Design review of a minibinder against the CUB domain of mouse CUB and zona pellucida-like domain-containing protein 1

The binder covered a patch of beta strands and neighbouring loops on the CUB domain of mouse CUB and zona pellucida-like domain-containing protein 1. Aromatic and aliphatic side chains made up much of this surface, with polar and charged groups among them. The structures and binding effects described here were inferred by computation, and none was measured.

Target sequence: QLNSTEAEGKSRCTASLGGANLGETHKALVLQLSANENCTWTIERPENRSIRIIFSYIKLDPGSRCETENIKVFDGSSTSGPLLGKACSRNDFVPVFESSSNSMTFQIVTGLTKFPRSVFIFYYFFS

Starting binder sequence: GRVTDADIKRAREAANDEIQEIIDEKSPDPIAALERTIEALEGILRLVRENPGNFTPERARMHRLRALGKIFFVRYRIRKAKASQ

Structure prediction before any mutation:
């Protein structure tokens, strides 16, 4: 089952992503992004389990060379936590990040060019 | 010879090229192509499992996670393609 998250038009988007339902082992997200977005998602679960996130497909503007258009992943429940890394590559690179505790935040910033942007994310909880 | 990290990377890159052809609408039979891609990605998982001494634990873990991530993406694409038939 896929979960699509839509950002508000030209304004910033912020969302909390729930943990897996009882019995679920993973979640998948398909994100479609517009130009000029600055969106933040927090993954959090009440159990003390770490989060592993995998960016299975990234289509962002290659012209920004990861400077103005990218994905940043943070340990913890906000962008104030430690930066685990950046991702902005597409195709043959599959970034993987792991949180130290039960929450993780990722932020996607897009630039001004117009073209289809999409990110496919798979995440799950592990001990 | 023995299966190496480069063999796994090459297999993953080939699967990704096939996925990109399907996304670019260049594949004449996209469901069949996606199904072959799943088989190739599952093959990567088998190669890592069946050759435990060929990889450090960290490299084996990363090969598995990267293949699994692509498997979930391809499964999503197959479901979408079938739903639109």
């Amino acid at each position: 089952q896929l979960n699509s998250t839509e950002a508000e038009g030209k304004s910033r988007c912020t969302a909390s992503l729930g943990g897996a339902n009882l019995g679920e082992t993973h979640k998948a997200l398909v994100l479609q992004l517009s130009a000029n977005e600055n969106c933040t998602w927090t993954i959090e679960r009440p159990e003390n389990r770490s989060i592993r996130i995998i960016f299975s497909y990234i289509k962002l503007d290659p012209g920004s060379r990861c400077e103005t258009e990218n994905i940043k992943v943070f340990d913890g429940s906000s962008t104030s936590g430690p930066l685990l890394g950046k991702a902005c590559s597409r195709n043959d690179f599959v970034p993987v990040f792991e949180s130290s505790s039960n929450s993780m935040t990722f932020q996607i910033v897009t630039g001004l060019t117009k073209f289809p942007r999409s990110v496919f994310i798979f995440y799950y909880f592990f001990s | 010879g023995r299966v190496t990290d480069a063999d796994i990377k090459r297999a993953r890159e080939a699967a990704n090229d096939e996925i990109q052809e399907i996304i670019d609408e260049k594949s004449p039979d996209p469901i069949a192509a996606l199904e072959r891609t799943i088989e190739a990605l599952e093959g990567i998982l088998r190669l890592v499992r069946e050759n435990p001494g060929n990889f450090t634990p960290e490299r084996a873990r990363m090969h598995r996670l990267r293949a699994l991530g692509k498997i979930f993406f391809v499964r999503y694409r197959i479901r979408k393609a079938k739903a639109s038939q």

The 85-residue helical binder made most of its contacts through helix 3, from Arg61 to Tyr76. Its helix 1 lay alongside, near the target's Tyr57, Asn91 and Asp92. Each round tested substitutions on the best design so far, called the reference.

1. L34F replaced a leucine in binder helix 2 that had no stable contact with the target. The predicted verdict was an improved binder, and it became the reference. Phe34 made no stable contact either, but binder Gln20 gained a hydrogen bond to target Tyr57, and binder Arg66 one to the backbone of target Val94, while binder Leu65 lost touch with target Val96. The larger side chain may have acted indirectly, by adjusting how the helices sat together.

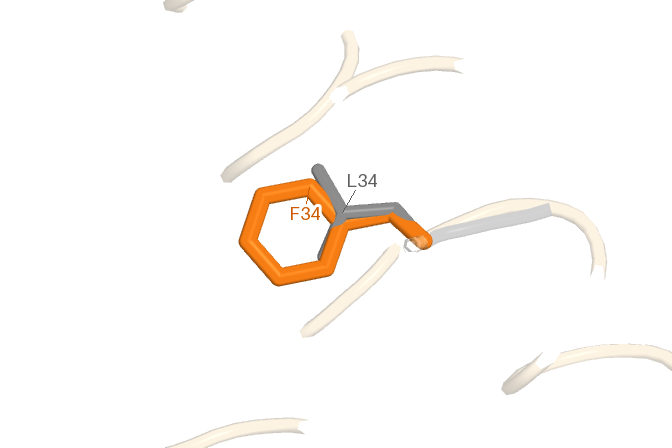
L34F, with the old binder laid onto the new pose, the old side chain gray and the new one orange; target residues, blue in close-ups, are too distant to appear here. Throughout, dashed lines are the polar contacts of just the one model drawn; only those that persist from model to model count as bonds in the text.

2. Q20E/G69I changed Gln20 in helix 1, which hydrogen-bonded to target Tyr57, and Gly69 in helix 3, whose backbone bonded to target Ser56. Predicted affinity fell far below that of the reference, and the binder could no longer be placed reliably. A branched side chain probably did not fit where glycine had let the helix approach the strand, although this round did not separate the substitutions.

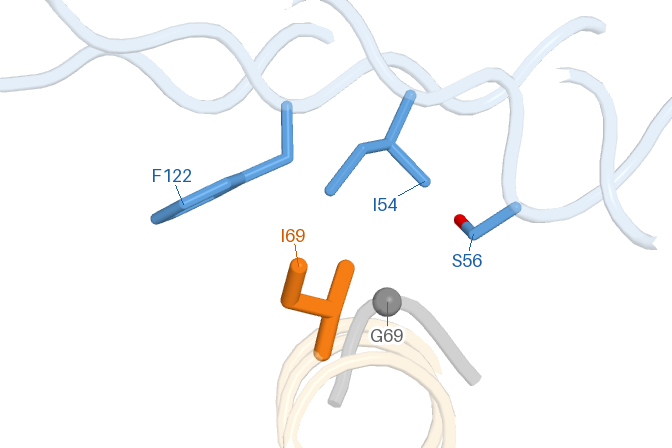
G69I, with target Ile54, Ser56 and Phe122.

3. R61W replaced a helix 3 arginine that formed a salt bridge with target Glu98 and lay near the like charge of target Arg52. In silico, affinity declined steeply relative to the reference. No dependable binding mode emerged. Losing the salt bridge, adding a bulky ring among charged groups, or both, may have outweighed any relief from repulsion.

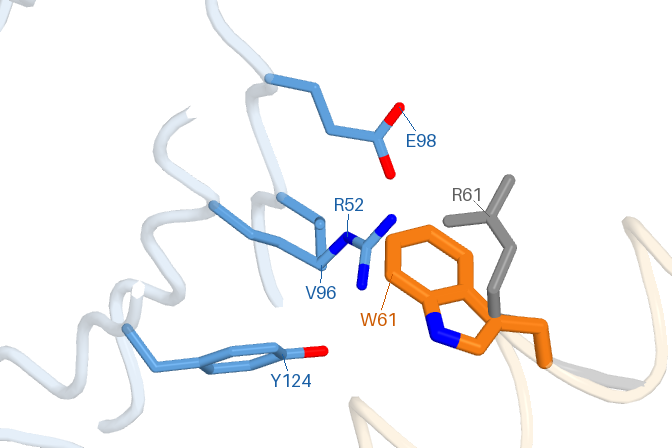
R61W laid onto the earlier design's pose, with target Arg52, Val96, Glu98 and Tyr124.

4. M62Q replaced the helix 3 methionine that rested against target Val96. It rendered the modelled binder much less sticky toward the target and left its position uncertain. Glutamine is similar in length to methionine but ends in a polar amide, which probably made a poor partner for the nonpolar valine.

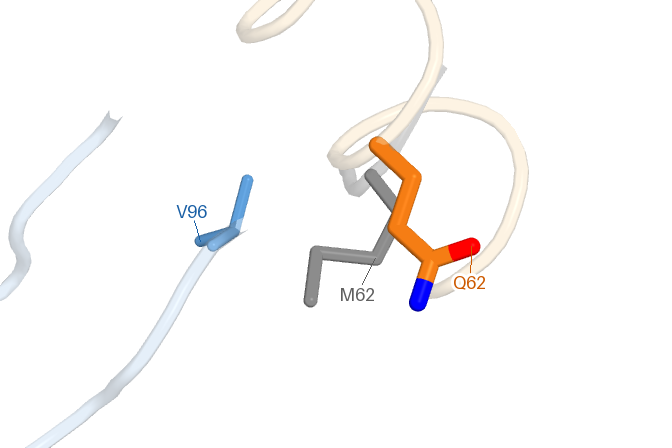
M62Q, with target Val96.

5. E13R/G69N changed Glu13 in helix 1, which lay against the similarly charged target Asp92, and Gly69, the backbone partner of target Ser56. In two words, the prediction was much worse. No convincing complex formed. An arginine near an aspartate would ordinarily be favorable, so suspicion fell again on crowding at binder position 69, though neither substitution was tested alone.

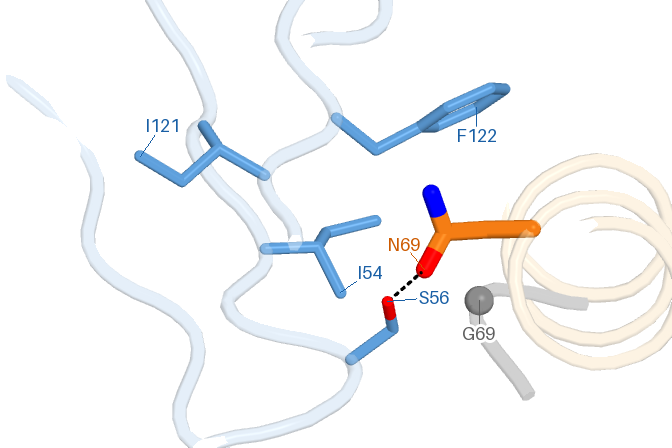
G69N, with target Ile54, Ser56, Ile121 and Phe122.

6. N16E replaced a helix 1 asparagine that only grazed target Asn91 in the reference. Once it was introduced, the computed interaction weakened. Glu16 brushed target Val94 instead, and binder Lys9 and Arg66 came to rest on target Phe93. These added contacts did not explain the loss, but extra negative charge near the loop carrying target Asp92 may have contributed.

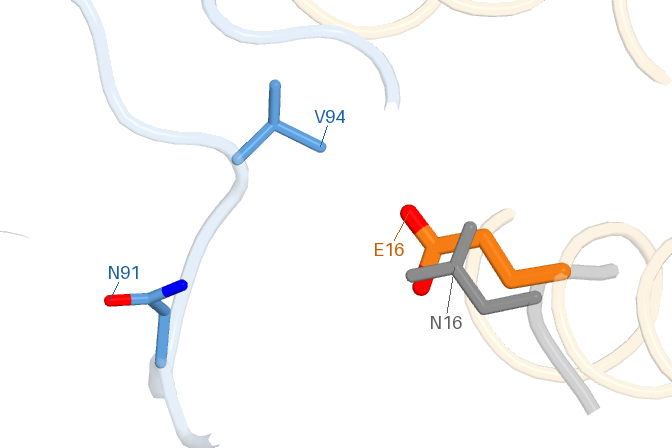
N16E, with target Asn91 and Val94.

7. K70N replaced a helix 3 lysine that hydrogen-bonded to the backbone of target Ser56 and leaned on target Val94. The computed verdict was a severely impaired binder, with no trustworthy placement on the target. Lysine offers a long nonpolar stem and a hydrogen-bonding tip, and asparagine was probably too short to serve both contacts.

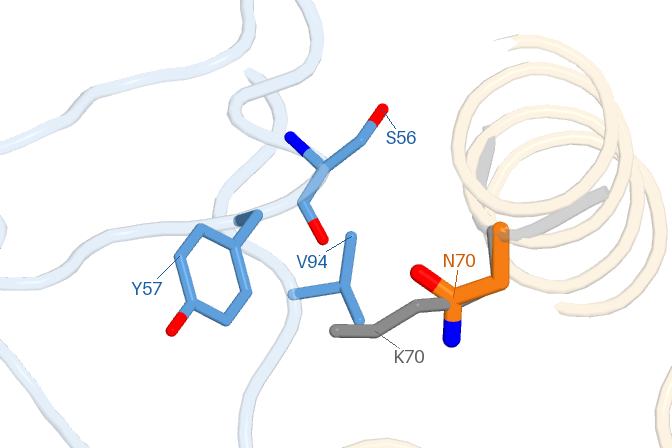
K70N laid onto the earlier design's pose, with target Ser56, Tyr57 and Val94.

8. R61K changed the helix 3 arginine that paired with target Glu98 close to target Arg52. Predicted affinity increased, and the substitution joined L34F in the reference. Lys61 kept both the salt bridge and the like-charged neighbour, while binder Gln20 lost its hydrogen bond to target Tyr57, so the contacts did not account for the gain. Taken with R61W, the result suggested that this site suited a positive charge with little bulk.

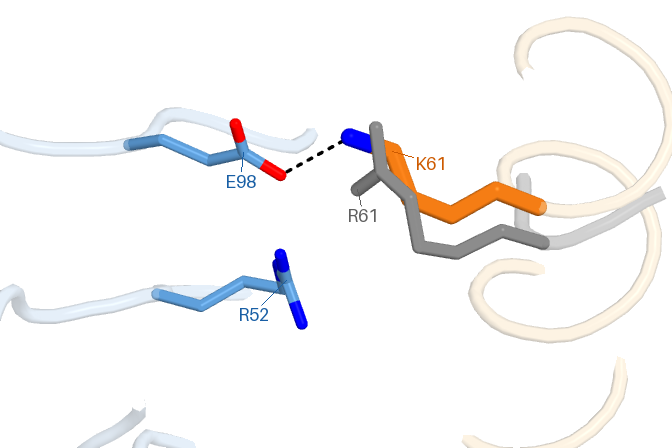
R61K, with target Arg52 and Glu98.

9. R12H replaced a helix 1 arginine in marginal contact with target Asp92 and Val94. In silico, affinity declined relative to the reference. His12 only skimmed target Phe93, against which binder Lys9 now settled. The long, charged arginine may have complemented target Asp92 better than a shorter, mostly neutral histidine, but such faint contacts were thin evidence.

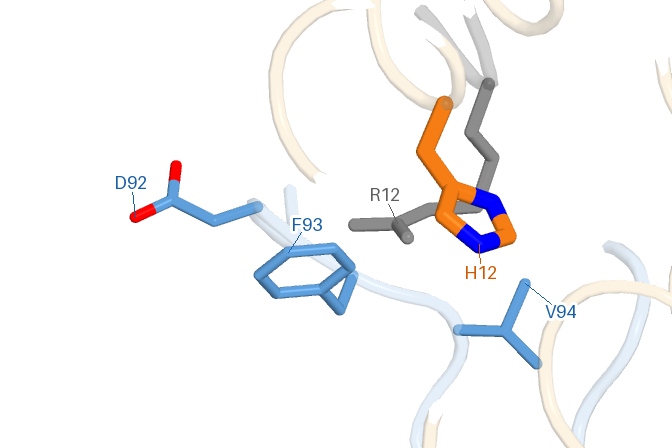
R12H, with target Asp92, Phe93 and Val94.

10. Q20M/L65Y changed binder Gln20, by then scarcely in contact with target Tyr57, and Leu65 in helix 3, which nestled among target Arg52, Val96 and Tyr124. The pair made the binder far less sticky in the prediction, and no reliable arrangement was found. Tyrosine may have been too large or too polar for the leucine's place, although a contribution from Met20 could not be excluded.

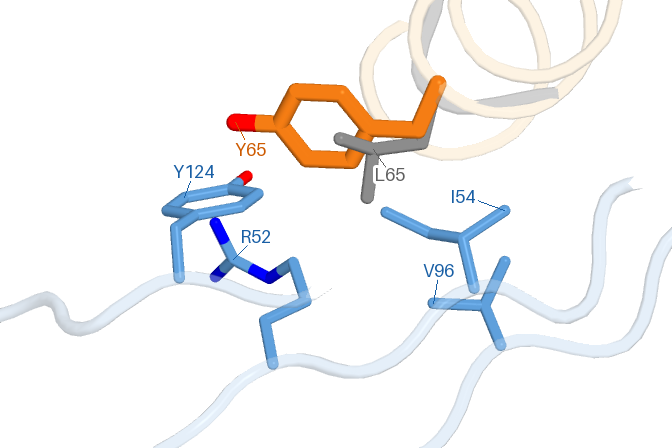
L65Y laid onto the earlier design's pose, with target Arg52, Ile54, Val96 and Tyr124.

11. S84A replaced a serine at the end of helix 3 that had no lasting contact with the target. In a word, the prediction was neutral, and the reference was retained. Ala84 also stayed out of the interface, which probably explained why the change mattered so little.

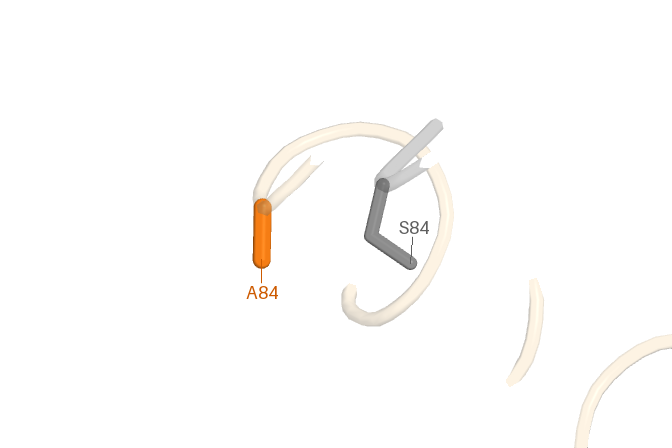
S84A, with no target residue near enough to be drawn.

12. E13K/K26G changed binder Glu13, still near the negative charge of target Asp92, and Lys26, in a binder loop without stable target contact. With both introduced, the modelled interaction strengthened, and the variant became the reference. Lys13 lay against target Asp92, and binder Asp17 and Gln20 gained hydrogen bonds to target Asn91 and Tyr57, respectively. Relief of charge repulsion was a plausible cause, which would fit round 5 if G69N had done the damage there. Glycine might also have eased the binder's loop, so the credit belonged to the pair.

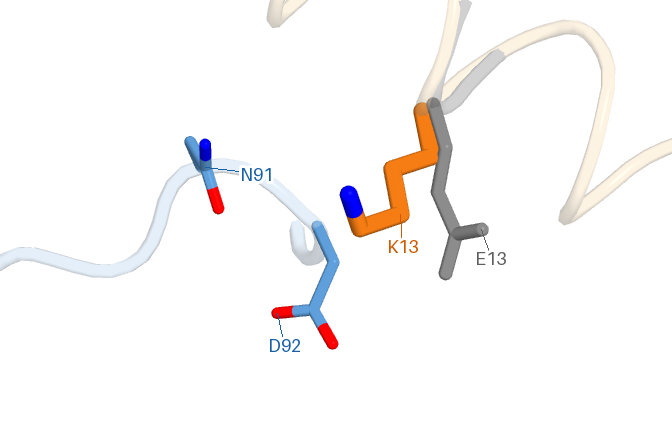
E13K, with target Asn91 and Asp92.

13. Q20E, this time alone, replaced the helix 1 glutamine that rested on target Tyr57 and hydrogen-bonded to it. Predicted affinity was roughly maintained, and the reference stayed unchanged. Binder Glu20 and Asp24 formed salt bridges with target Arg90, while Glu20 left target Tyr57 and binder Asn16 and Asp17 lost contacts with target Asn91. The gains and losses apparently cancelled. Although the reference had changed since round 2, this result pointed to G69I as the cause of that loss.

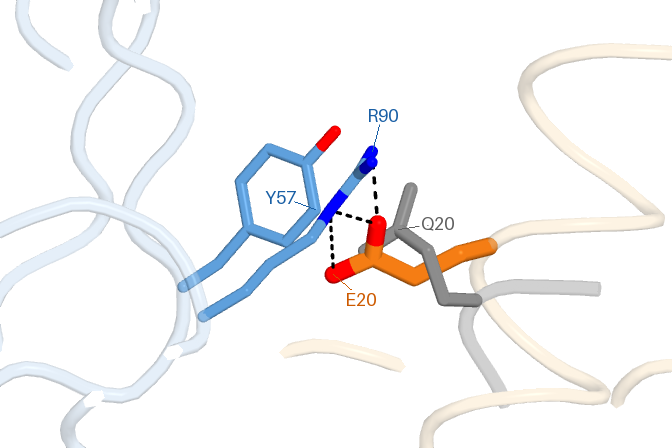
Q20E, with target Tyr57 and Arg90.

14. F72A/Y76E changed two aromatic residues in helix 3: Phe72, which lay on target Phe122, and Tyr76, which covered target Val30 and Phe120. The predicted verdict was a greatly impaired binder, without a credible docking position. Alanine probably left nonpolar surface uncovered, while glutamate brought a charge to a hydrophobic patch. Their separate shares in the loss were unknown.

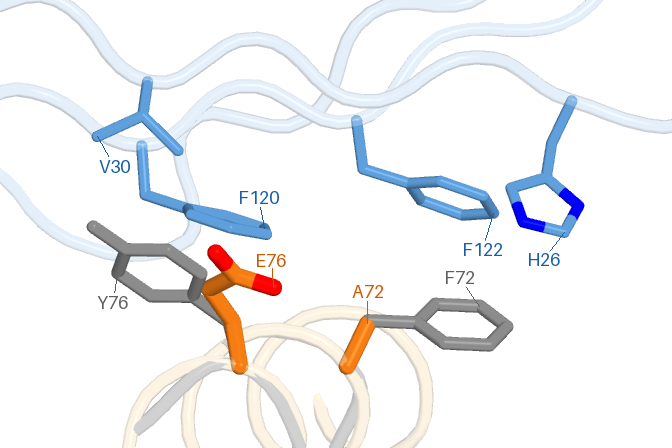
F72A/Y76E laid onto the earlier design's pose, with target His26, Val30, Phe120 and Phe122.

15. R12K/R66Y changed binder Arg12, which lightly touched target Asp92 and Val94, and Arg66 in helix 3, which lay across target Phe93 and Val94 and bonded to the latter's backbone. Computed affinity decreased sharply against the reference. Lys12 made no stable contact, and Tyr66 kept only the packing against target Val94. Binder Lys13 and Asp17 also lost their contacts with target Asp92 and Asn91. Arg66 may have anchored the binder to this loop in a way tyrosine could not, but R12K could have contributed too.

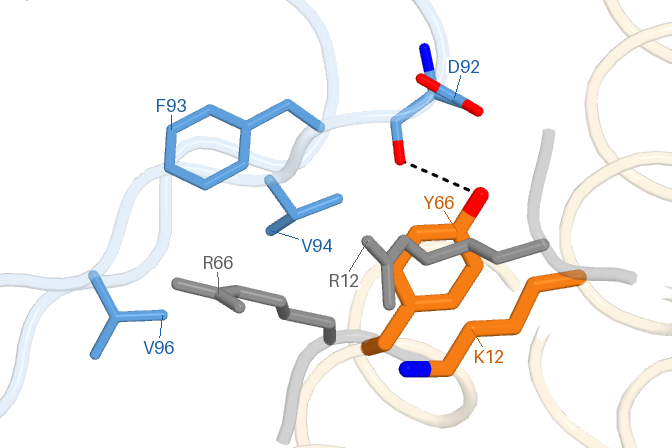
R12K/R66Y, with target Asp92, Phe93, Val94 and Val96.

16. D17R replaced the helix 1 aspartate that hydrogen-bonded to target Asn91. In silico, affinity was on par with the reference, and the substitution was not kept. Arg17 found no steady partner, and binder Glu58 came near the like charge of target Glu98. New packing of binder Lys61 against target Arg52, and of binder Phe72 against target Phe120, may have compensated, or the lost bond may have been worth little.

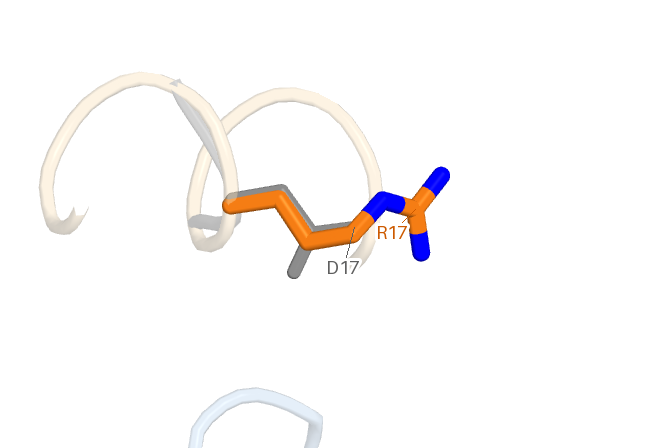
D17R, with the old binder laid onto the new pose and no target residue near enough to be drawn.

The best design overall came from round 12 and carried E13K/K26G/L34F/R61K. It was predicted to bind far better than the starting design, and its interface was modelled with confidence.

Final binder sequence: GRVTDADIKRARKAANDEIQEIIDEGSPDPIAAFERTIEALEGILRLVRENPGNFTPERAKMHRLRALGKIFFVRYRIRKAKASQ

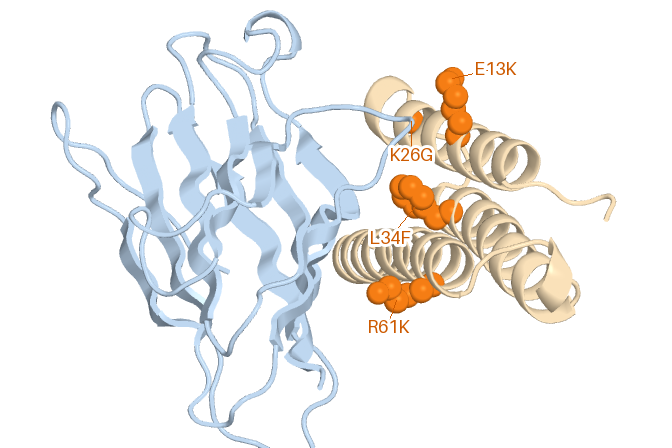
The whole final complex, with the target pale blue, the binder pale orange and the side chains that differ from the start as orange spheres.

The predictions favored an interface carried by helix 3, with nonpolar side chains against the target's strands. Binder Met62 met target Val96, and binder Leu65 met target Arg52, Ile54 and Tyr124. Farther along, the binder's aromatic Phe72, Phe73 and Tyr76 covered target Val30, Tyr57, Phe120 and Phe122, although Phe73 was never varied. Glycine appeared to suit binder position 69, close against target Ser56. Long, positively charged side chains were favored at binder positions 66 and 70, where they reached the target backbone, and lysine was the best residue tried at position 61, opposite target Glu98.

On helix 1, the predictions favored Arg12, Lys13 and a neutral Asn16 near the loop bearing target Asp92, while binder positions 17 and 20 tolerated some change. Away from the interface, binder Phe34 was favored on its own, whereas Gly26 was tested only together with Lys13. The computed results argued against adding negative charge beside that target loop, making binder position 62 polar, shortening Lys70 or placing a large ring at position 61. On the weaker evidence of paired substitutions, they also argued against larger residues at binder position 69, tyrosine at 65 or 66, and removing the rings at 72 and 76.